# Designing a minibinder for a Pseudomonas AraC family transcriptional regulator

Target sequence: MAQLQQTVALAPASEPRKSATGGLSPQRERQVKLLILERLGESLEVTELARACSLSRSHFSRAFKCSTGLSPQDWIRKQRIARAKLLIQHTDMSLTQISLECGFCDQAHFCHMFTRSEGINPFAWRCQVMREPKTSRPRHVPF

Starting binder: MKEAFEVFFRLTEELAKGKKISEEDLKKLKEALQEIEKNDELFIKMVFFVTIIKIIKRNRPKGFSFKEIFKSLLEQQ

Predicted complex (target, then binder):
Amino acid sequence: MAQLQQTVALAPASEPRKSATGGLSPQRERQVKLLILERLGESLEVTELARACSLSRSHFSRAFKCSTGLSPQDWIRKQRIARAKLLIQHTDMSLTQISLECGFCDQAHFCHMFTRSEGINPFAWRCQVMREPKTSRPRHVPF
Amino acid sequence: MKEAFEVFFRLTEELAKGKKISEEDLKKLKEALQEIEKNDELFIKMVFFVTIIKIIKRNRPKGFSFKEIFKSLLEQQ
């Protein structure tokens, strides 16, 4: 895992592309997204991301939103919720474990953000997913 | 492009299981990564996928499908 993850993270940047006016360069956009994904399960400060791009916080936030359509905070939350959904679908991890792996400060905050995103709390969402014939793998029994 | 992801899935799963990869397979992996790298969206999705597999392996070292997890990832947009 570490070797493969390291290989993926070290892959060279793609060739230049047309970008929206006022956004991050393609190289900076990829760089900052990689940083976010590598640290998604940790406390992650927008100021740190801005520093990685050699921009002020306010400039970085505007440029990131221009490039991605979302503020840095909203983009991070979107990735954390996406991770949570995959972990719910494909593991028998507790919601406490999932909230930790997704970088939420506590389970209450996780449940709030998940409900805002998905329309129902993550426990109910898990029950809904477990009733649908989507997975080809047997799930581990709950502990 | 589809072939590149199939190579990536197979070799990623073998590495996650601790299997040794031949020099030929390493060459195929490098070629697949180069092709995926040409598309920033696909590259970021690939990185996201790898971070998920790392978590799942820690919590459930067997009984999962890389292909099914990646299919779910693509469906989330």

All structures here, and all verdicts on whether a swap helps, harms or maintains binding, are computed rather than measured.

## Round 1

Q: Binder Glu37, in helix 2, forms a salt bridge with target Arg30, and Ile69, in helix 4, rests on target His90. What does Glu37Trp/Ile69Gln do?

A: It is predicted to destabilize the complex. Trp37 lies along target Ala11, Pro12 and Ala13 but cannot pair with Arg30's charge, and Gln69 only grazes His90. The added surface apparently fails to cover those losses.

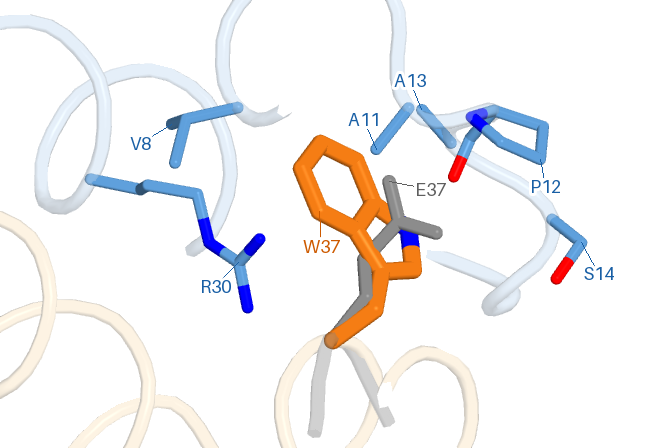
Glu37Trp near target Pro12 and Arg30, with the old side chain gray, the new one orange and target residues blue. Only one of the repeated predictions is pictured each time, with dashes for its possible hydrogen bonds; the text follows the consensus of the predictions, so the two can differ.

## Round 2

Q: Binder Glu13 has no lasting target contact, while Asn59, in helix 3, touches target Met93. How does Glu13Tyr/Asn59Asp fare?

A: It performs about the same in silico and is not kept. Tyr13 stays free, and Asp59 adds target Thr91. The binder's Arg60 gains a hydrogen bond while its Thr51 loses one, perhaps an even trade.

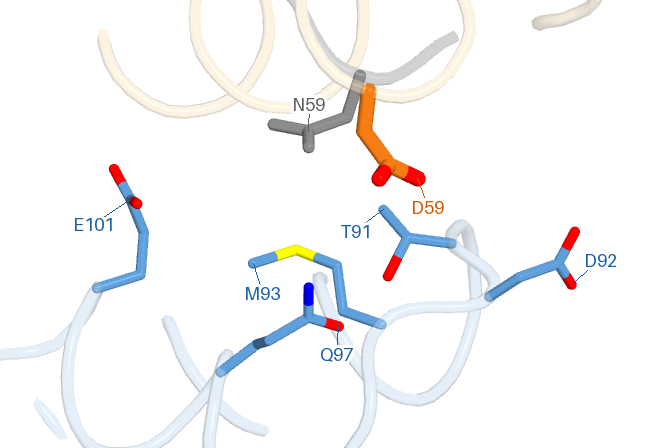
Asn59Asp near target Thr91, Met93 and Glu101.

## Round 3

Q: Neither Leu29 nor Glu75 of the binder steadily touches the target. Does Leu29Tyr/Glu75Thr matter?

A: Predicted binding is essentially unchanged, and the parent sequence stays. The pose shifts, but both new side chains remain off the interface, which probably explains the tolerance.

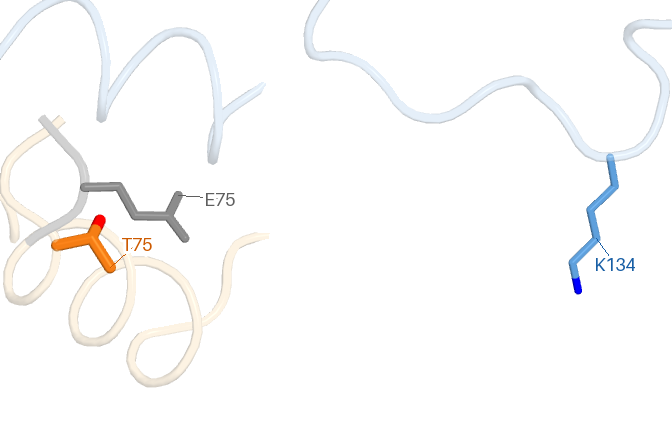
Glu75Thr with target Lys134.

## Round 4

Q: Binder Phe8 brushes target Leu4, and Asn59 sits against target Met93. What follows from Phe8Tyr/Asn59His?

A: The variant is about as likely to bind, by the model, and is set aside. Tyr8 makes no lasting contact, while His59 touches target Thr91 and Met93. These peripheral changes seem to count for little.

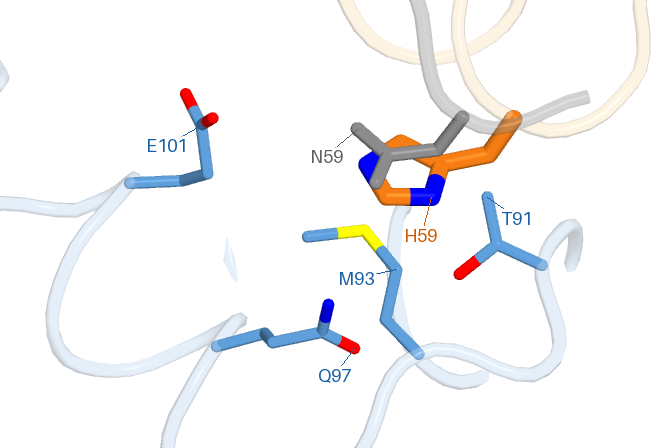
Asn59His near target Thr91 and Met93.

## Round 5

Q: Binder Asp25 lies off the interface, whereas Phe48, in helix 3, contacts target Leu37, Gln79, Ala82, Arg83 and Leu86. What does Asp25Glu/Phe48Met do?

A: It is predicted to stabilize the complex and becomes the parent sequence. Glu25 stays free, and Met48 touches only Gln79 and Arg83. In the shifted pose, binder Ile44 reaches target Leu37 and binder Asn59 hydrogen-bonds to target Glu101. Flexible methionine may let the helix settle better, though the swaps are not tested separately.

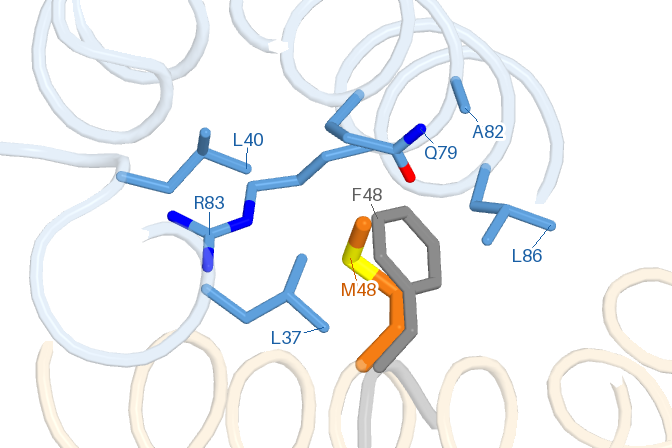
Phe48Met among target Leu37, Gln79, Arg83 and Leu86.

## Round 6

Q: Binder Glu37 now has a backbone hydrogen bond to target Arg30, and loop residue Ser65 skims target His90. How does Glu37Asn/Ser65Pro compare?

A: It is a much poorer predicted binder. Asn37 hydrogen-bonds to Arg30, but Pro65 leaves His90 and the Asn59 bond to target Glu101 disappears. Removing a charge near Arg30 or stiffening the loop could be responsible.

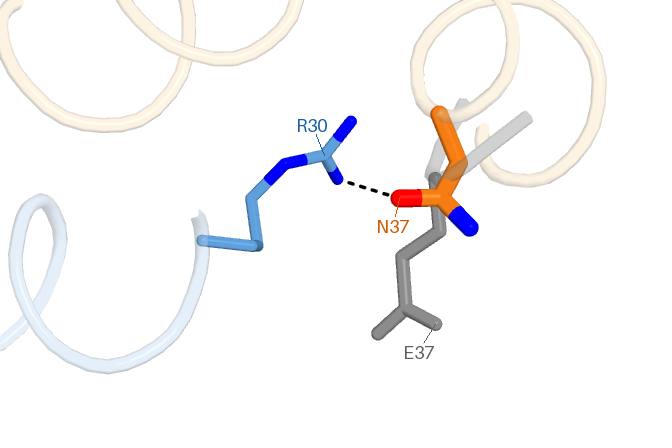
Glu37Asn beside target Arg30.

## Round 7

Q: Binder Met48 lies against target Gln79 and Arg83, and Lys62 grazes target Asp92. What happens with Met48Phe/Lys62Arg?

A: The pair underperforms in silico. Arg62 has no steady partner. Phe48 recovers its broad contacts, but binder Ile44 loses target Leu37 and Asn59 loses its bond to target Glu101. This reversal of round 5 suggests that methionine serves its neighbors better.

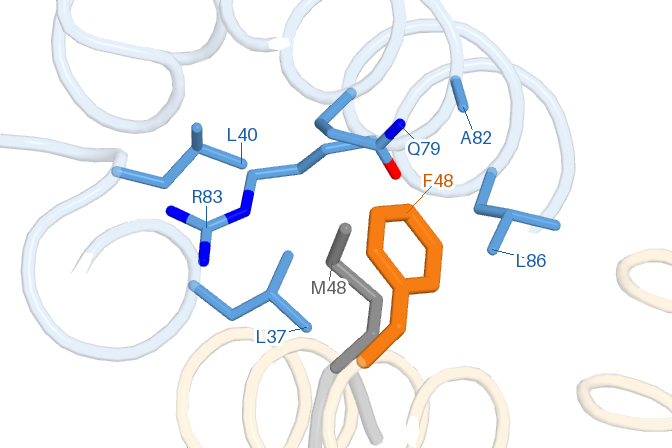
Met48Phe among target Leu37, Gln79, Arg83 and Leu86.

## Round 8

Q: In binder helix 3, Phe43 covers target Arg30 and Leu34, and Met48 meets target Gln79 and Arg83. What is the effect of Phe43Glu/Met48Tyr?

A: A far weaker binder is expected. Glu43 forms a salt bridge with Arg30 and Tyr48 bonds to Arg83's backbone, yet binder Ile44 and Val47 both lose target Leu37. New polar links seem a poor substitute for hydrophobic packing.

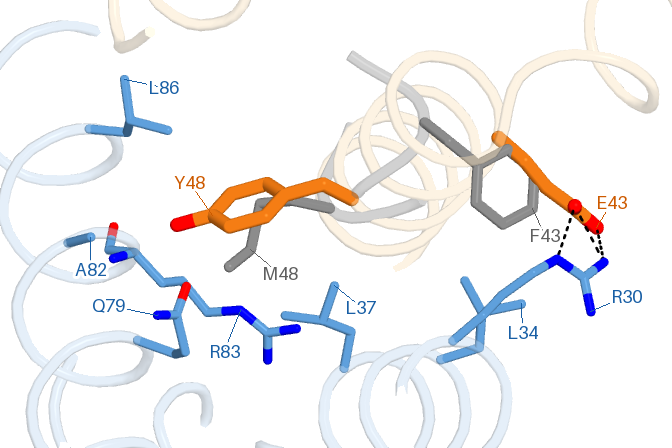
Met48Tyr and Phe43Glu near target Arg30, Leu34, Leu37 and Arg83.

## Round 9

Q: Binder Asn59 touches target Met93 and hydrogen-bonds to Glu101, while Glu68 brushes target His90. How does Asn59Gln/Glu68Thr fare?

A: It is predicted to destabilize the complex severely. Thr68 remains marginal, and Gln59 keeps Met93 but loses Glu101. The longer side chain may misplace the amide.

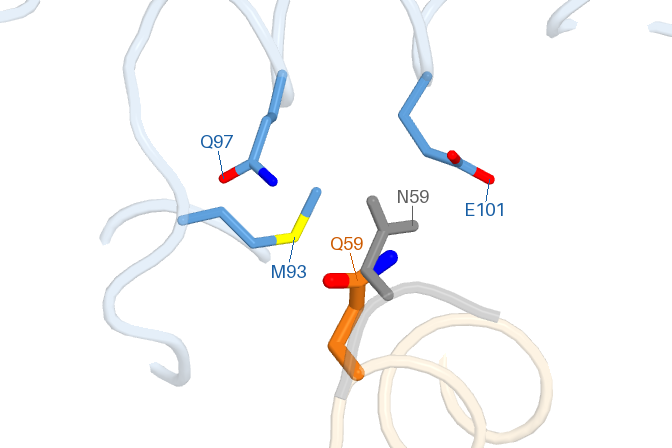
Asn59Gln near target Met93 and Glu101.

## Round 10

Q: Binder Asn59 contacts target Met93 and Glu101, and Ile69 contacts target His90. What does Asn59Pro/Ile69Leu do?

A: It makes binding much less likely, by the model. Leu69 adds target Leu86, but Pro59 has no lasting contact. Proline cannot donate the hydrogen bond and may distort the helix end.

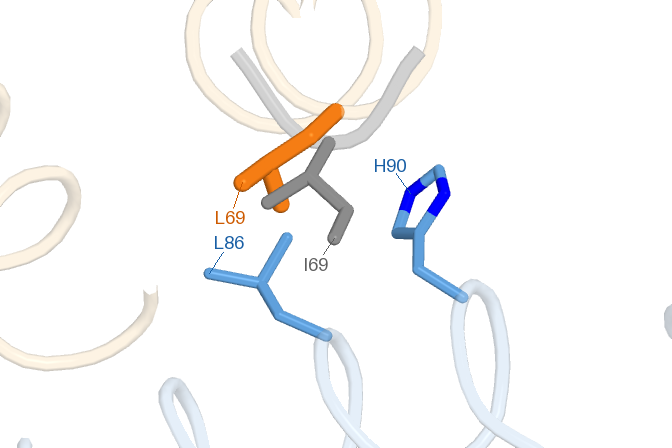
Ile69Leu beside target Leu86 and His90.

## Round 11

Q: Binder Glu37 bonds through its backbone to target Arg30, and Ile52, in helix 3, rests on target Leu86. What comes of Glu37Met/Ile52Lys?

A: The variant badly underperforms in silico. No reliable pose emerges, so its contacts are unknown. Placing lysine's charge against a leucine is a plausible cause, as is losing the glutamate.

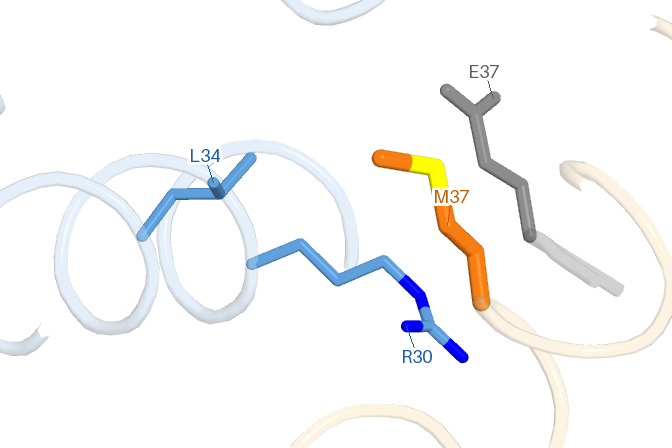
Glu37Met with target Arg30 and Leu34.

## Round 12

Q: Binder Ile55 nestles among target Arg83, Leu87, Met93 and Glu101, and Ile69 touches target His90. How does Ile55Leu/Ile69Arg compare?

A: It is a far poorer predicted binder. Arg69 gains a bond to target Gln89's backbone, but Leu55 keeps only Leu87 and Glu101. Binder Thr51, Arg58 and Asn59 all lose polar links, so isoleucine's shape may help align helix 3.

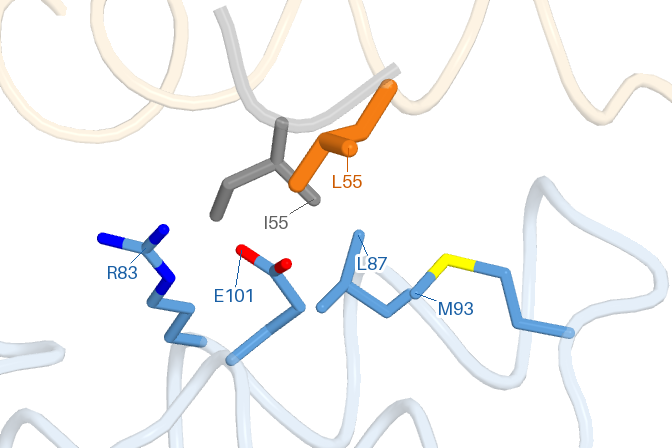
Ile55Leu among target Arg83, Leu87, Met93 and Glu101.

## Round 13

Q: Binder Ile44 contacts target Lys33 and Leu37, and Ile52 contacts target Leu86. What does Ile44Val/Ile52Met do?

A: The result is expected to be a weaker binder. Val44 trades Lys33 for target Trp75, Met52 adds target Leu87, and binder Phe43 loses target Leu34. The smaller valine may loosen this patch, though either swap could contribute.

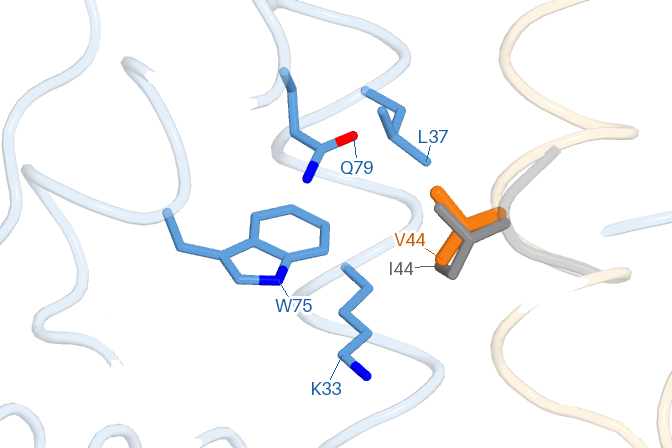
Ile44Val near target Lys33, Leu37 and Trp75, with the old binder laid onto the new pose.

## Round 14

Q: Binder Asn59 hydrogen-bonds to target Glu101, and Gln76, near the C-terminus, to target Ala82's backbone. What happens with Asn59Arg/Gln76Leu?

A: The complex is predicted to be greatly destabilized. Arg59 forms a salt bridge with Glu101, while Leu76 touches target Ala82, Lys85 and Leu86 without a hydrogen bond. Binder Met48 and Thr51 lose target Arg83, suggesting that helix 3 is displaced.

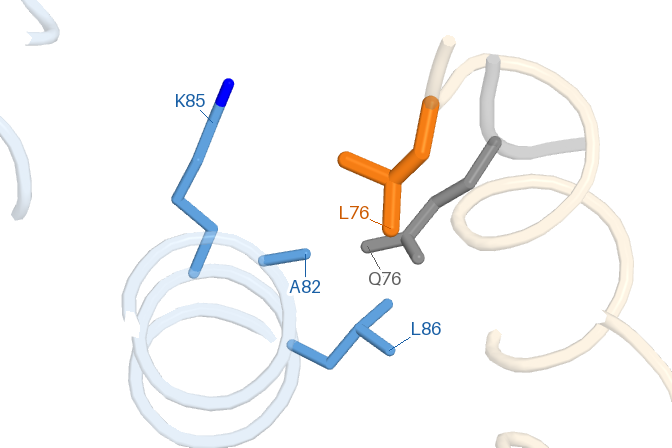
Gln76Leu beside target Ala82, Lys85 and Leu86.

## Round 15

Q: Binder Leu15, in helix 1, has no steady target contact, and Asp40, in helix 3, forms a salt bridge with target Arg30. How does Leu15Ile/Asp40Ser fare?

A: It outperforms the parent sequence in silico and replaces it. Ile15 meets target Met1 and Leu4, while Ser40 contacts nothing steadily. The new hydrophobic contact may outweigh the lost bridge, particularly as binder Glu37 pairs with Arg30, but neither swap can be credited alone.

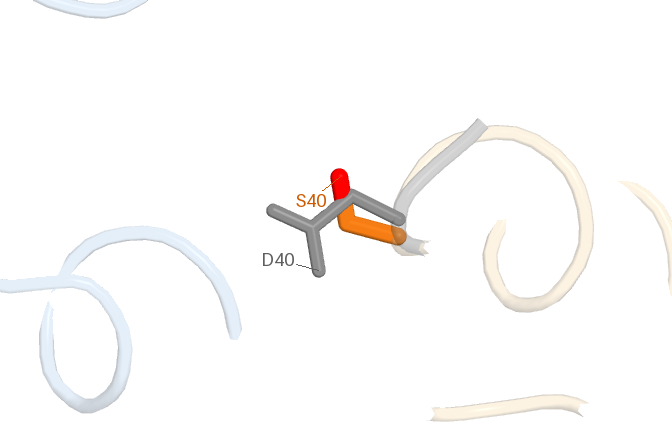
Asp40Ser, with the old binder laid onto the new pose and no target residue close enough to draw.

## Round 16

Q: Binder Leu29 skims target Leu4 and Thr7, and Met48 lies against target Gln79 and Arg83. What does Leu29Phe/Met48Glu do?

A: By the model, this variant is less likely to bind. Phe29 makes no lasting contact. Glu48 forms a salt bridge with Arg83, but binder Ile44 and Val47 lose target Leu37, and Thr51 loses its Arg83 bond. Charge pairing again seems not to repay lost packing.

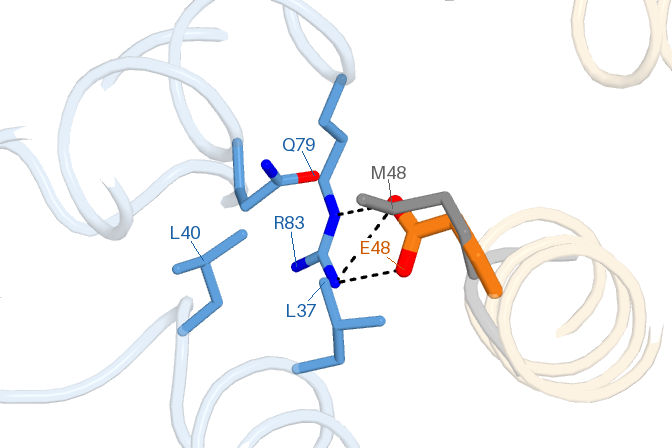
Met48Glu near target Leu37, Gln79 and Arg83.

## Round 17

Q: Binder Met1 is off the interface, while Val47, in helix 3, fits against target Val8, Leu34 and Leu37. How does Met1Ser/Val47Leu compare?

A: It is a poorer predicted binder. Ser1 stays free, Leu47 loses Val8, and binder Glu37's bridge to target Arg30 breaks as the pose shifts. Leucine may be too long for this spot.

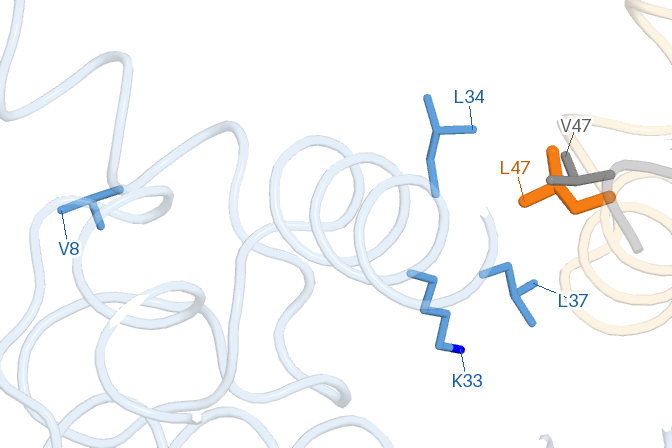
Val47Leu among target Val8, Leu34 and Leu37.

## Round 18

Q: In the loop after binder helix 3, Pro61 rests on target Thr91 and Met93, and Phe64 brushes target His90 and Thr91. What follows from Pro61Leu/Phe64His?

A: A much weaker binder is expected. Leu61 keeps both contacts and His64 grazes His90, but binder Asn59 loses Met93 and Lys62 loses its backbone bond to target Asp92. The original pair may hold the loop in shape.

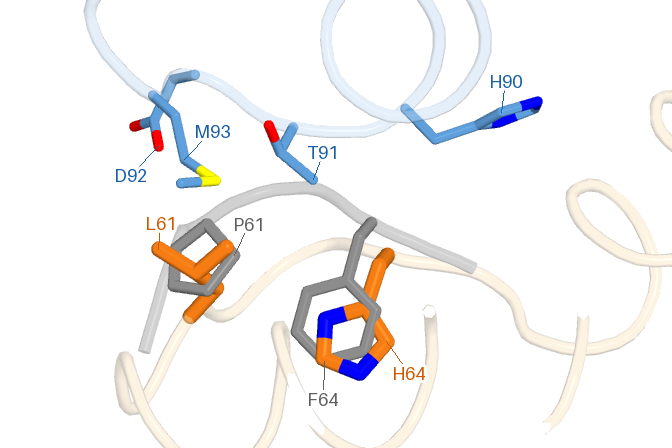
Pro61Leu and Phe64His near target His90, Thr91, Asp92 and Met93.

## Round 19

Q: Binder Ile52 touches target Leu86 and Leu87, and Asn59 touches target Met93 and bonds to Glu101. What does Ile52Met/Asn59Arg do?

A: It underperforms by a wide margin in silico. Met52 keeps both leucines, while Arg59 pairs with target Asp92 instead of Glu101. Binder Met48 loses its contacts and Ile55 loses target Leu87. As in round 14, the long arginine may unseat the helix.

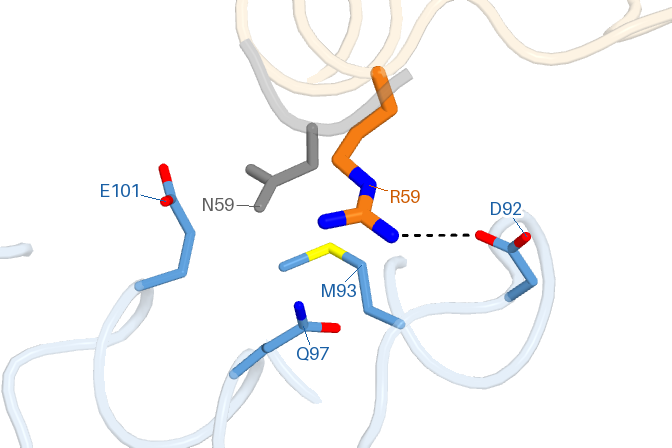
Asn59Arg near target Asp92, Met93 and Glu101.

## What this target wants from a binder

The best design carries Leu15Ile/Asp25Glu/Asp40Ser/Phe48Met. It outperforms the starting binder in silico, and its interface is modelled with confidence.

Final binder: MKEAFEVFFRLTEEIAKGKKISEEELKKLKEALQEIEKNSELFIKMVMFVTIIKIIKRNRPKGFSFKEIFKSLLEQQ

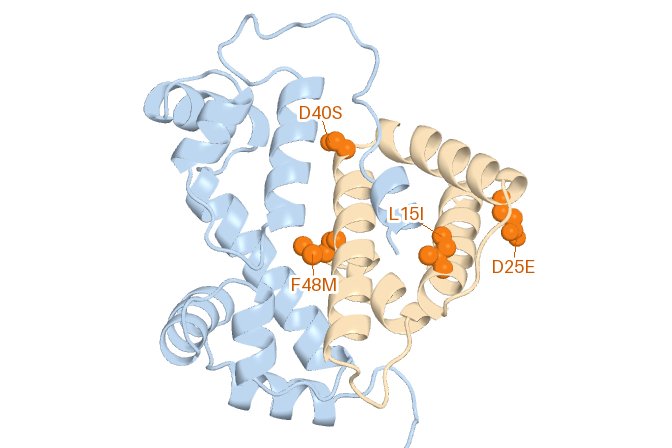
The whole final complex, with the target pale blue, the binder pale orange and the changed side chains as orange spheres.

The predictions favor a closely fitted, largely hydrophobic face on binder helix 3. Phe43, Ile44 and Val47 cover the target patch around Arg30, Leu34 and Leu37, flexible Met48 lies against target Gln79 and Arg83, and branched Ile52 and Ile55 meet the Leu86, Leu87 and Met93 region. On the flanks, binder Ile15 covers the target's N-terminus, Pro61 rests on target Thr91 and Met93, and Ile69 on target His90.

The favored polar links run from binder Glu37 to target Arg30, Thr51 to target Arg83, Arg58 and Asn59 to target Glu101, and Gln76 to target Ala82's backbone.

Since swaps come in pairs, individual blame is uncertain. Still, the predictions argue against charges at binder positions 43, 48 and 52, aromatic rings at 48, reshaped side chains at 44, 47 and 55, and glutamine, arginine or proline at 59. They favor preserving the fit of the whole helix over adding a salt bridge.